Scientist: The target is an ABM domain-containing protein from Bacteroidota.

Its sequence is: MSNIQVTAKFKIHPGKEEAFKELAQACMASVKEKDTGTLQYDWYFSQDGSECRVRETYTNSNAVLAHVTNLGPLFGQVLELSEFTPEIYGDASDALVGVVEAFSPEVFAQYQGL

The starting nanobody, numbered sequentially along its chain, is: QVQLVESGGGLVQAGGSLRLSCAASGSSISKALLGWYRQAPGKQRELVATILPADVAFYADSVKGRFTISRDNAKNTVYLQMNSLKPEDTAVYYCRHLRKIGPILYDYWGQGTQVTVSS

Predicted complex (target, then binder):
Amino acid sequence: MSNIQVTAKFKIHPGKEEAFKELAQACMASVKEKDTGTLQYDWYFSQDGSECRVRETYTNSNAVLAHVTNLGPLFGQVLELSEFTPEIYGDASDALVGVVEAFSPEVFAQYQGL
Amino acid sequence: QVQLVESGGGLVQAGGSLRLSCAASGSSISKALLGWYRQAPGKQRELVATILPADVAFYADSVKGRFTISRDNAKNTVYLQMNSLKPEDTAVYYCRHLRKIGPILYDYWGQGTQVTVSS
């Protein structure tokens, strides 16, 4: 019963950085209110503010899908302001990979860990 | 080159229904994010509905419960069923096709179709 980890990588469109940060706050509020299987949801910005990485940990693939559903239109709004590339770590289900297929996800199975 | 052609717009009375179609050519829609956006005069374009691969769909709060996005991969067409239309739904509606292949983002928009809802 391995957790799923995701690094969400965003290249923010020029001039959209402040709007993106406002959406980031809304996304964090949504997770706090609605998600039950989200164990980590930490937002990081590059020094110049043009890129963002979100470090995410979920109990399983279904928790990731629930997170996407809970975000709903917020997910779409973030995609208007940025280019999104997910990296997915763990035993990701076909359903999870299928939902994000439009973004050319990078998927890595666990080898070993501590 | 991907081309998106919207159709199905028009004039309708408040409370009525319309179905918008967006026919894509030059690329399959099956692995793309597809969306409908709208722009009213003097306003910025706003997201209305999005459908991901595997038919996971999201809606703006203002249309939730009234609009339904769907796709027919065999016809390479995405639809927006609009029910219980209101005057505030009046706008030009645009179809969007977004797909990333490796490092390259392919982001296409249609020409738009006018929807006018009279009171």

Colleague: All the structures and effects we discuss are computed predictions, untested by experiment.

Scientist: What does glycine in place of Pro53, in the binder's CDR2, do?

Colleague: Predicted affinity falls sharply. The proline rests against the target's Glu101 and Ala102, whereas the mutant cannot be placed reliably on the target. Glycine removes the ring and frees the backbone, so the loop may lose both a contact surface and its shape. The starting design remains our template.

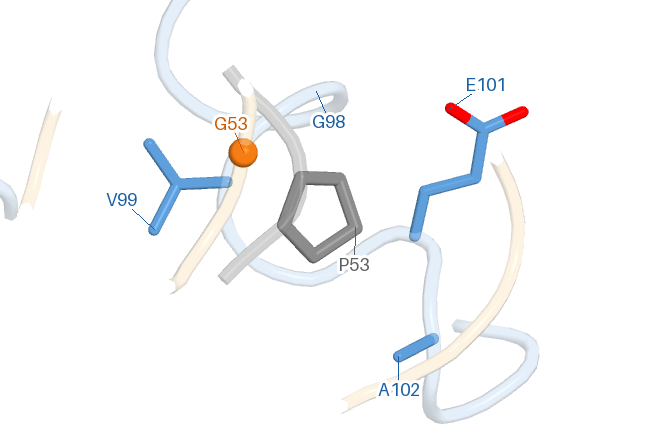
Glycine in place of Pro53, overlaid on the earlier pose near target Glu101 and Ala102, with the old residue gray, the new one orange and the target's residues blue. Each close-up shows one of several predicted models, with close polar atoms joined by dashes; the text goes by what most predictions agree on, which may be fewer bonds.

Scientist: And valine in place of Arg96, in CDR3?

Colleague: The predicted effect is strongly negative. Arg96 only grazes the target's Leu79 and Glu80, yet with valine no dependable binding mode emerges. Such light contacts don't explain so large a loss.

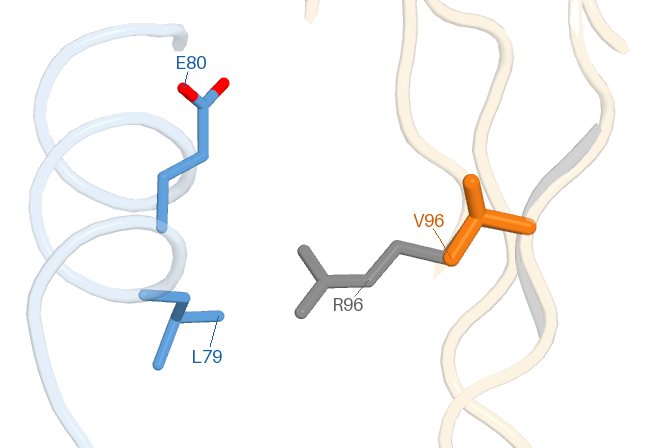
Valine in place of Arg96, overlaid on the earlier pose beside target Leu79 and Glu80.

Scientist: What about serine in place of Pro53?

Colleague: Predicted binding is weaker. Serine gives up proline's contacts and just brushes target Val99. The binder shifts, and its Leu98 comes away from target Phe103. Since glycine also does poorly, I suspect the rigid ring helps position the binder.

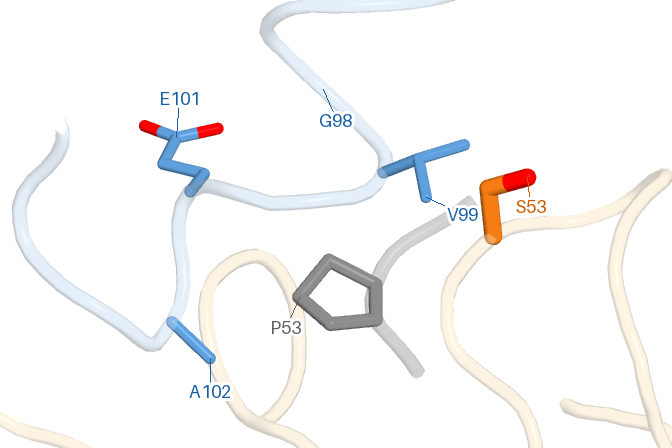
Serine in place of Pro53, with target Val99, Glu101 and Ala102.

Scientist: How does leucine in place of Ala54, in CDR2, fare?

Colleague: Predicted affinity rises, and this mutant becomes the template. Alanine hardly reaches the target's Gly98 and Val99, while leucine lies against both and against Ala95. The binder's Pro53 also trades target Glu101 for Val99. The longer side chain probably helps by covering a nonpolar patch of helix.

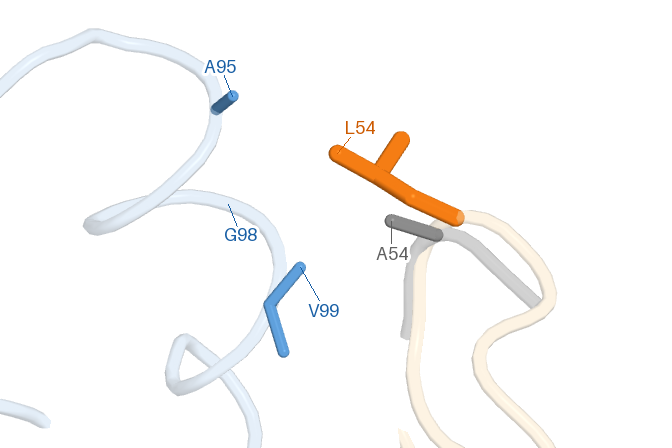
Leucine in place of Ala54, with target Ala95, Gly98 and Val99.

Scientist: And phenylalanine in place of that Leu54?

Colleague: It scores below the template. The ring meets the same target residues, Ala95, Gly98 and Val99, but the binder's Pro53 loses its contact with target Ala102. The extra bulk may displace the loop without reaching anything new.

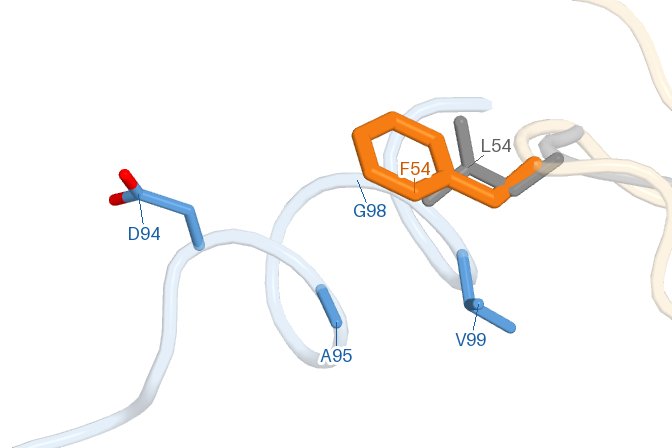
Phenylalanine in place of Leu54, with target Asp94, Ala95, Gly98 and Val99.

Scientist: What happens with phenylalanine in place of Arg99, in CDR3?

Colleague: Predicted affinity decreases greatly. The arginine makes only glancing contact with target Ala102, and the mutant has no trustworthy placement. The contacts leave the cause unclear.

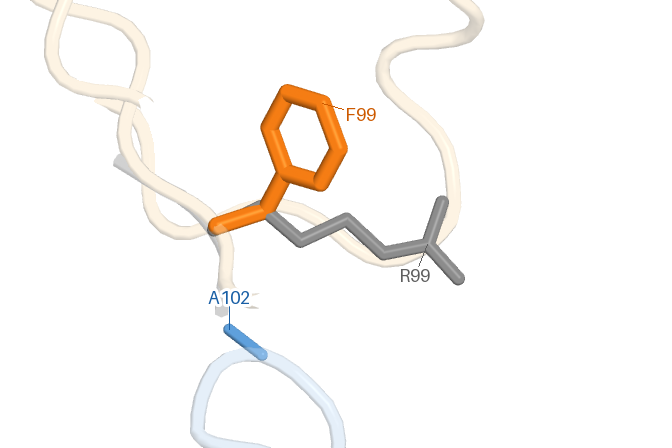
Phenylalanine in place of Arg99, near target Ala102.

Scientist: Next door, what does serine in place of Lys100 do?

Colleague: Predicted binding is far weaker. Lys100 forms a salt bridge with the target's Glu83, a hydrogen bond to its Thr85 and a backbone-to-backbone hydrogen bond with its Ala102, while leaning on its Phe103 and Ser104. With serine, the modelled complex becomes uncertain. A short, uncharged side chain cannot keep the salt bridge and probably cannot span this site.

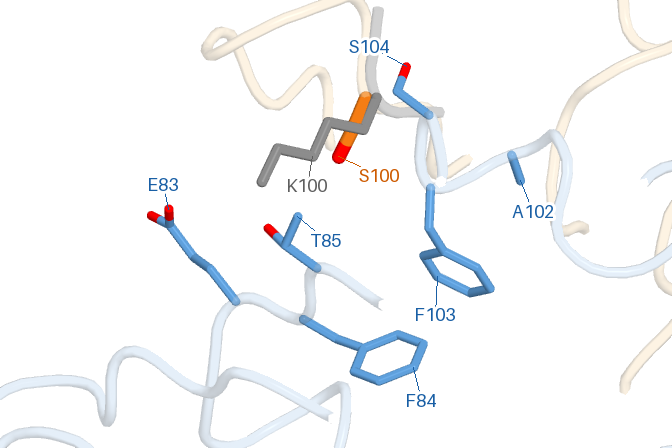
Serine in place of Lys100, with target Glu83, Thr85, Ala102, Phe103 and Ser104.

Scientist: How about isoleucine in place of Leu52, in CDR2?

Colleague: That mutant scores far below the template. Leucine sits against the target's Val99 and Phe103, whereas isoleucine merely skims target Val68. The binder's Pro53 and Leu98 also lose their contacts with target Ala102 and Phe103, respectively. The two side chains are equal in size, so shape is the likely issue: isoleucine branches closer to the backbone.

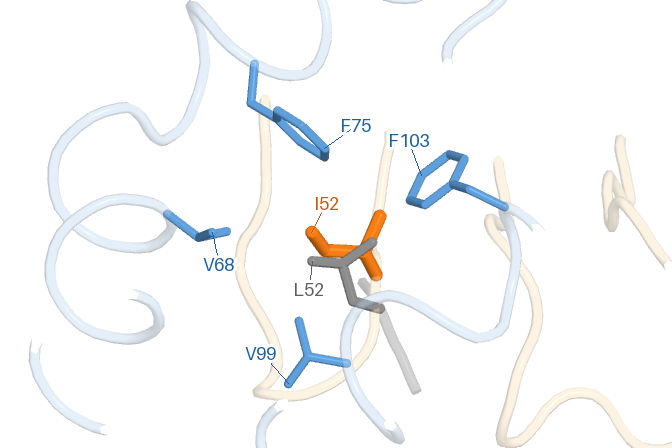
Isoleucine in place of Leu52, with target Val68, Phe75, Val99 and Phe103.

Scientist: And valine in place of the binder's Arg99?

Colleague: Predicted affinity falls steeply. Arginine's faint contact with target Ala102 gives way to a complex with no reliable arrangement. Both hydrophobic substitutions here do badly, so arginine's charge or polarity may support CDR3, though the contacts don't show how.

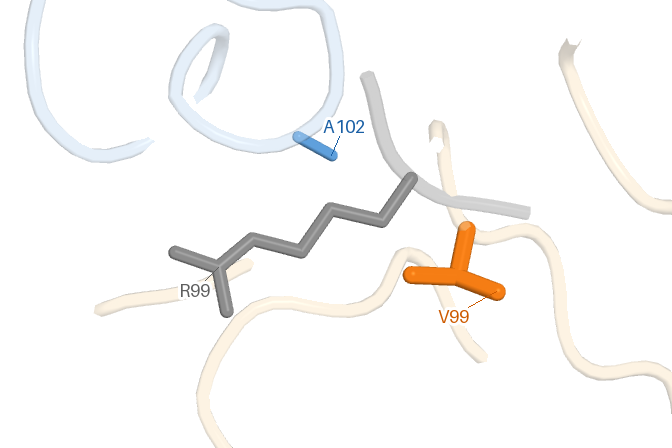
Valine in place of Arg99, near target Ala102.

Scientist: What comes of alanine in place of the binder's Leu52?

Colleague: There is a large negative predicted effect. No convincing binding mode remains, and a methyl group is presumably too short to reach target Val99 and Phe103 as leucine does. Taken with isoleucine, this suggests that both reach and shape matter.

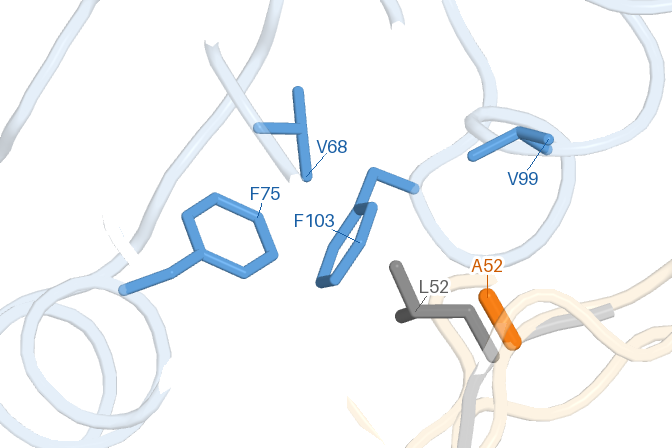
Alanine in place of Leu52, with target Val68, Phe75, Val99 and Phe103.

Scientist: What about asparagine in place of Phe58, in CDR2?

Colleague: Predicted binding is stronger, so Asn58 joins Leu54 in the template. Phenylalanine touches the target's Gly72, Pro73 and Phe75, and asparagine keeps only Gly72. Lost contacts don't explain a gain, but a smaller, polar residue may sit more easily against this target loop, where glycine leaves the backbone accessible.

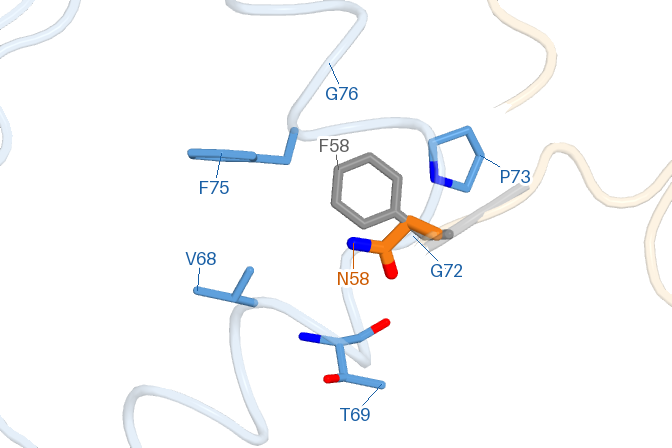
Asparagine in place of Phe58, with target Gly72, Pro73 and Phe75.

Scientist: In CDR1, how does phenylalanine in place of Leu33 do?

Colleague: Predicted affinity increases, and this substitution is carried forward too. Leucine contacts only target Phe103, while the ring also reaches target Phe75 and Leu79. Elsewhere, the binder's framework Leu47 picks up target Gln77, and its Leu52 loses target Phe75. The aromatic side chain seems to fill this hydrophobic patch more completely.

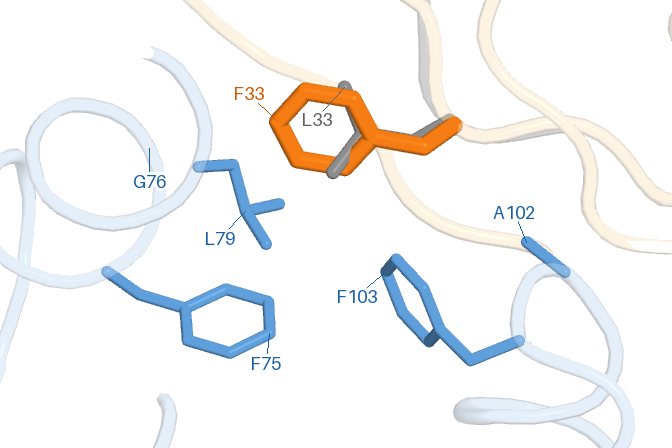
Phenylalanine in place of Leu33, with target Phe75, Leu79 and Phe103.

Scientist: And leucine in place of Val56, in CDR2?

Colleague: Predicted affinity is essentially unchanged, so the template keeps valine. Leucine retains the contact with target Val99 and adds target Val68, and the binder's Leu52 regains target Phe75. There appears to be room here, but filling it brings no clear benefit.

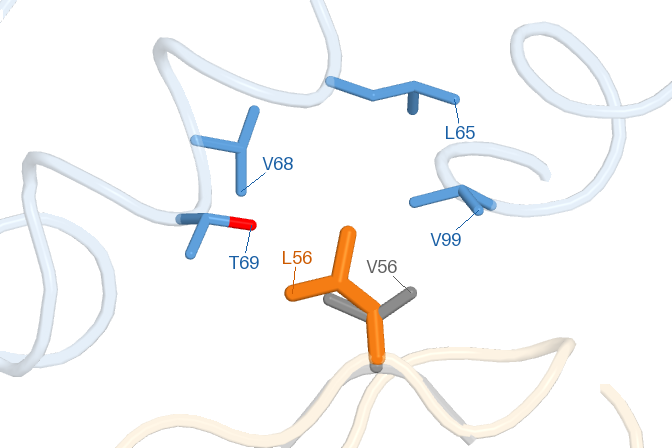
Leucine in place of Val56, with target Val68 and Val99.

Scientist: What does methionine in place of the binder's Asn58 do?

Colleague: Predicted binding is much weaker. Asparagine rests on target Gly72, but the mutant's position on the target is uncertain. A longer, nonpolar chain may be hard to accommodate beside that loop.

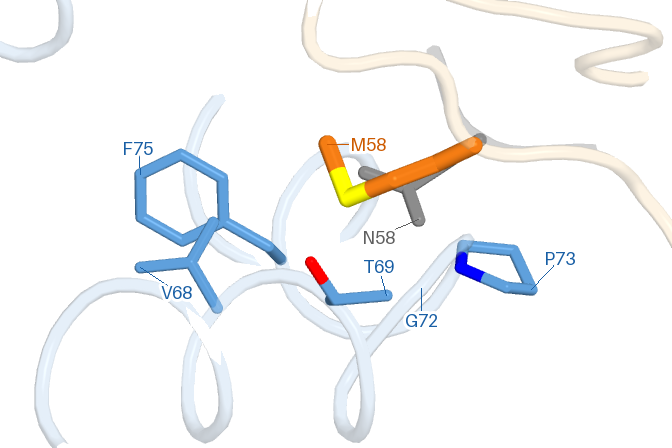
Methionine in place of Asn58, with target Val68, Gly72 and Pro73.

Scientist: And phenylalanine in place of Asn58, the original residue in the current template?

Colleague: It scores far below the template. The ring extends beyond target Gly72 to Val68, Thr69 and Pro73. Meanwhile the binder's Phe33 exchanges target Phe75 for Gly76, and its Leu52 gains Phe75. Bulk here may disturb how Phe33 sits, although asparagine is also preferred with Leu33, so that cannot be the whole reason.

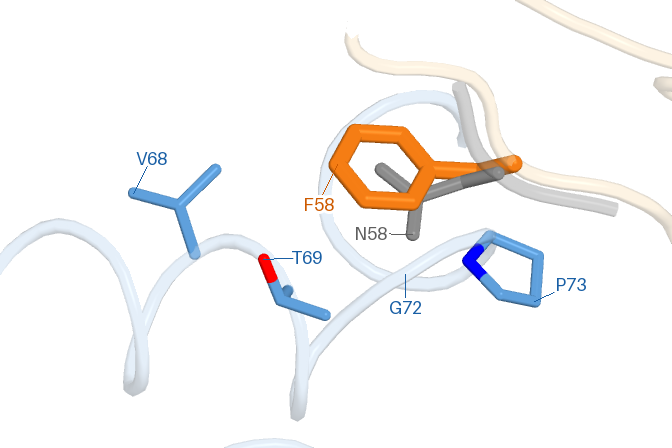
Phenylalanine in place of Asn58, with target Val68, Thr69, Gly72 and Pro73.

Scientist: How about tyrosine in place of Asn58?

Colleague: Predicted affinity decreases sharply. Tyrosine adds the target's Val68 and Thr69 to the Gly72 contact, but the binder's Phe33 loses target Phe75, and its Leu47 loses target Pro73 and Gln77. A large side chain here apparently makes its contacts at the expense of others.

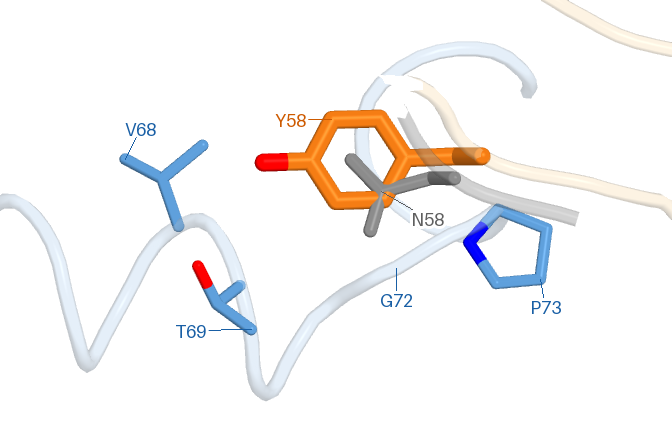
Tyrosine in place of Asn58, with target Val68, Thr69, Gly72 and Pro73.

Scientist: Which design comes out best overall?

Colleague: The one with phenylalanine in place of Leu33, leucine in place of Ala54 and asparagine in place of Phe58. Its predicted binding is far stronger than the starting design's, and its interface is modelled with confidence.

Its sequence is: QVQLVESGGGLVQAGGSLRLSCAASGSSISKAFLGWYRQAPGKQRELVATILPLDVANYADSVKGRFTISRDNAKNTVYLQMNSLKPEDTAVYYCRHLRKIGPILYDYWGQGTQVTVSS

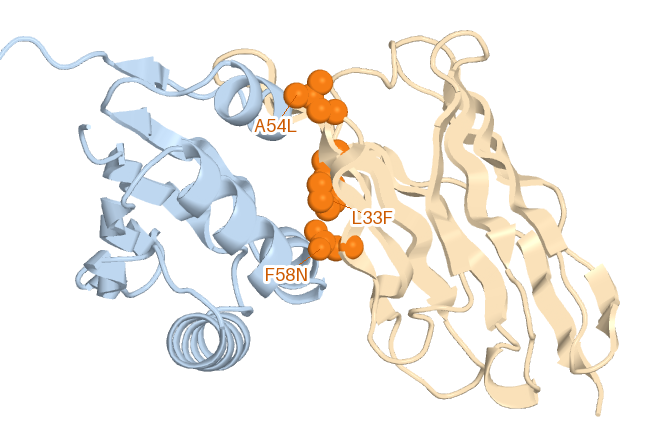
The whole final complex, with the target pale blue, the binder pale orange and the substituted side chains Phe33, Leu54 and Asn58 as orange spheres.

Scientist: So what does this target want from a binder?

Colleague: The predictions favor well-fitted hydrophobic side chains over its nonpolar surface. The binder's aromatic Phe33 covers target Phe75, Leu79 and Phe103, and its Leu52 spans target Val99 and Phe103. Beside that, rigid Pro53 meets target Val99 and Ala102, and medium-sized Leu54 lies along the target helix at Ala95, Gly98 and Val99. Binder position 56 accepts valine or leucine.

Among the binder's polar residues, they favor the long, positive Lys100 facing target Glu83 and Thr85, and compact Asn58 beside target Gly72. They also favor keeping Arg96, which hydrogen-bonds to the backbone of target Leu79 in the final design, and Arg99, despite its slight contact.

They argue against flexible replacements for Pro53, shortening or rebranching Leu52, phenylalanine at 54, bulky residues at 58, shortening Lys100 and hydrophobic replacements for either arginine. Touching more of the target does not by itself raise predicted affinity, so judge each substitution also by what happens to the contacts around it.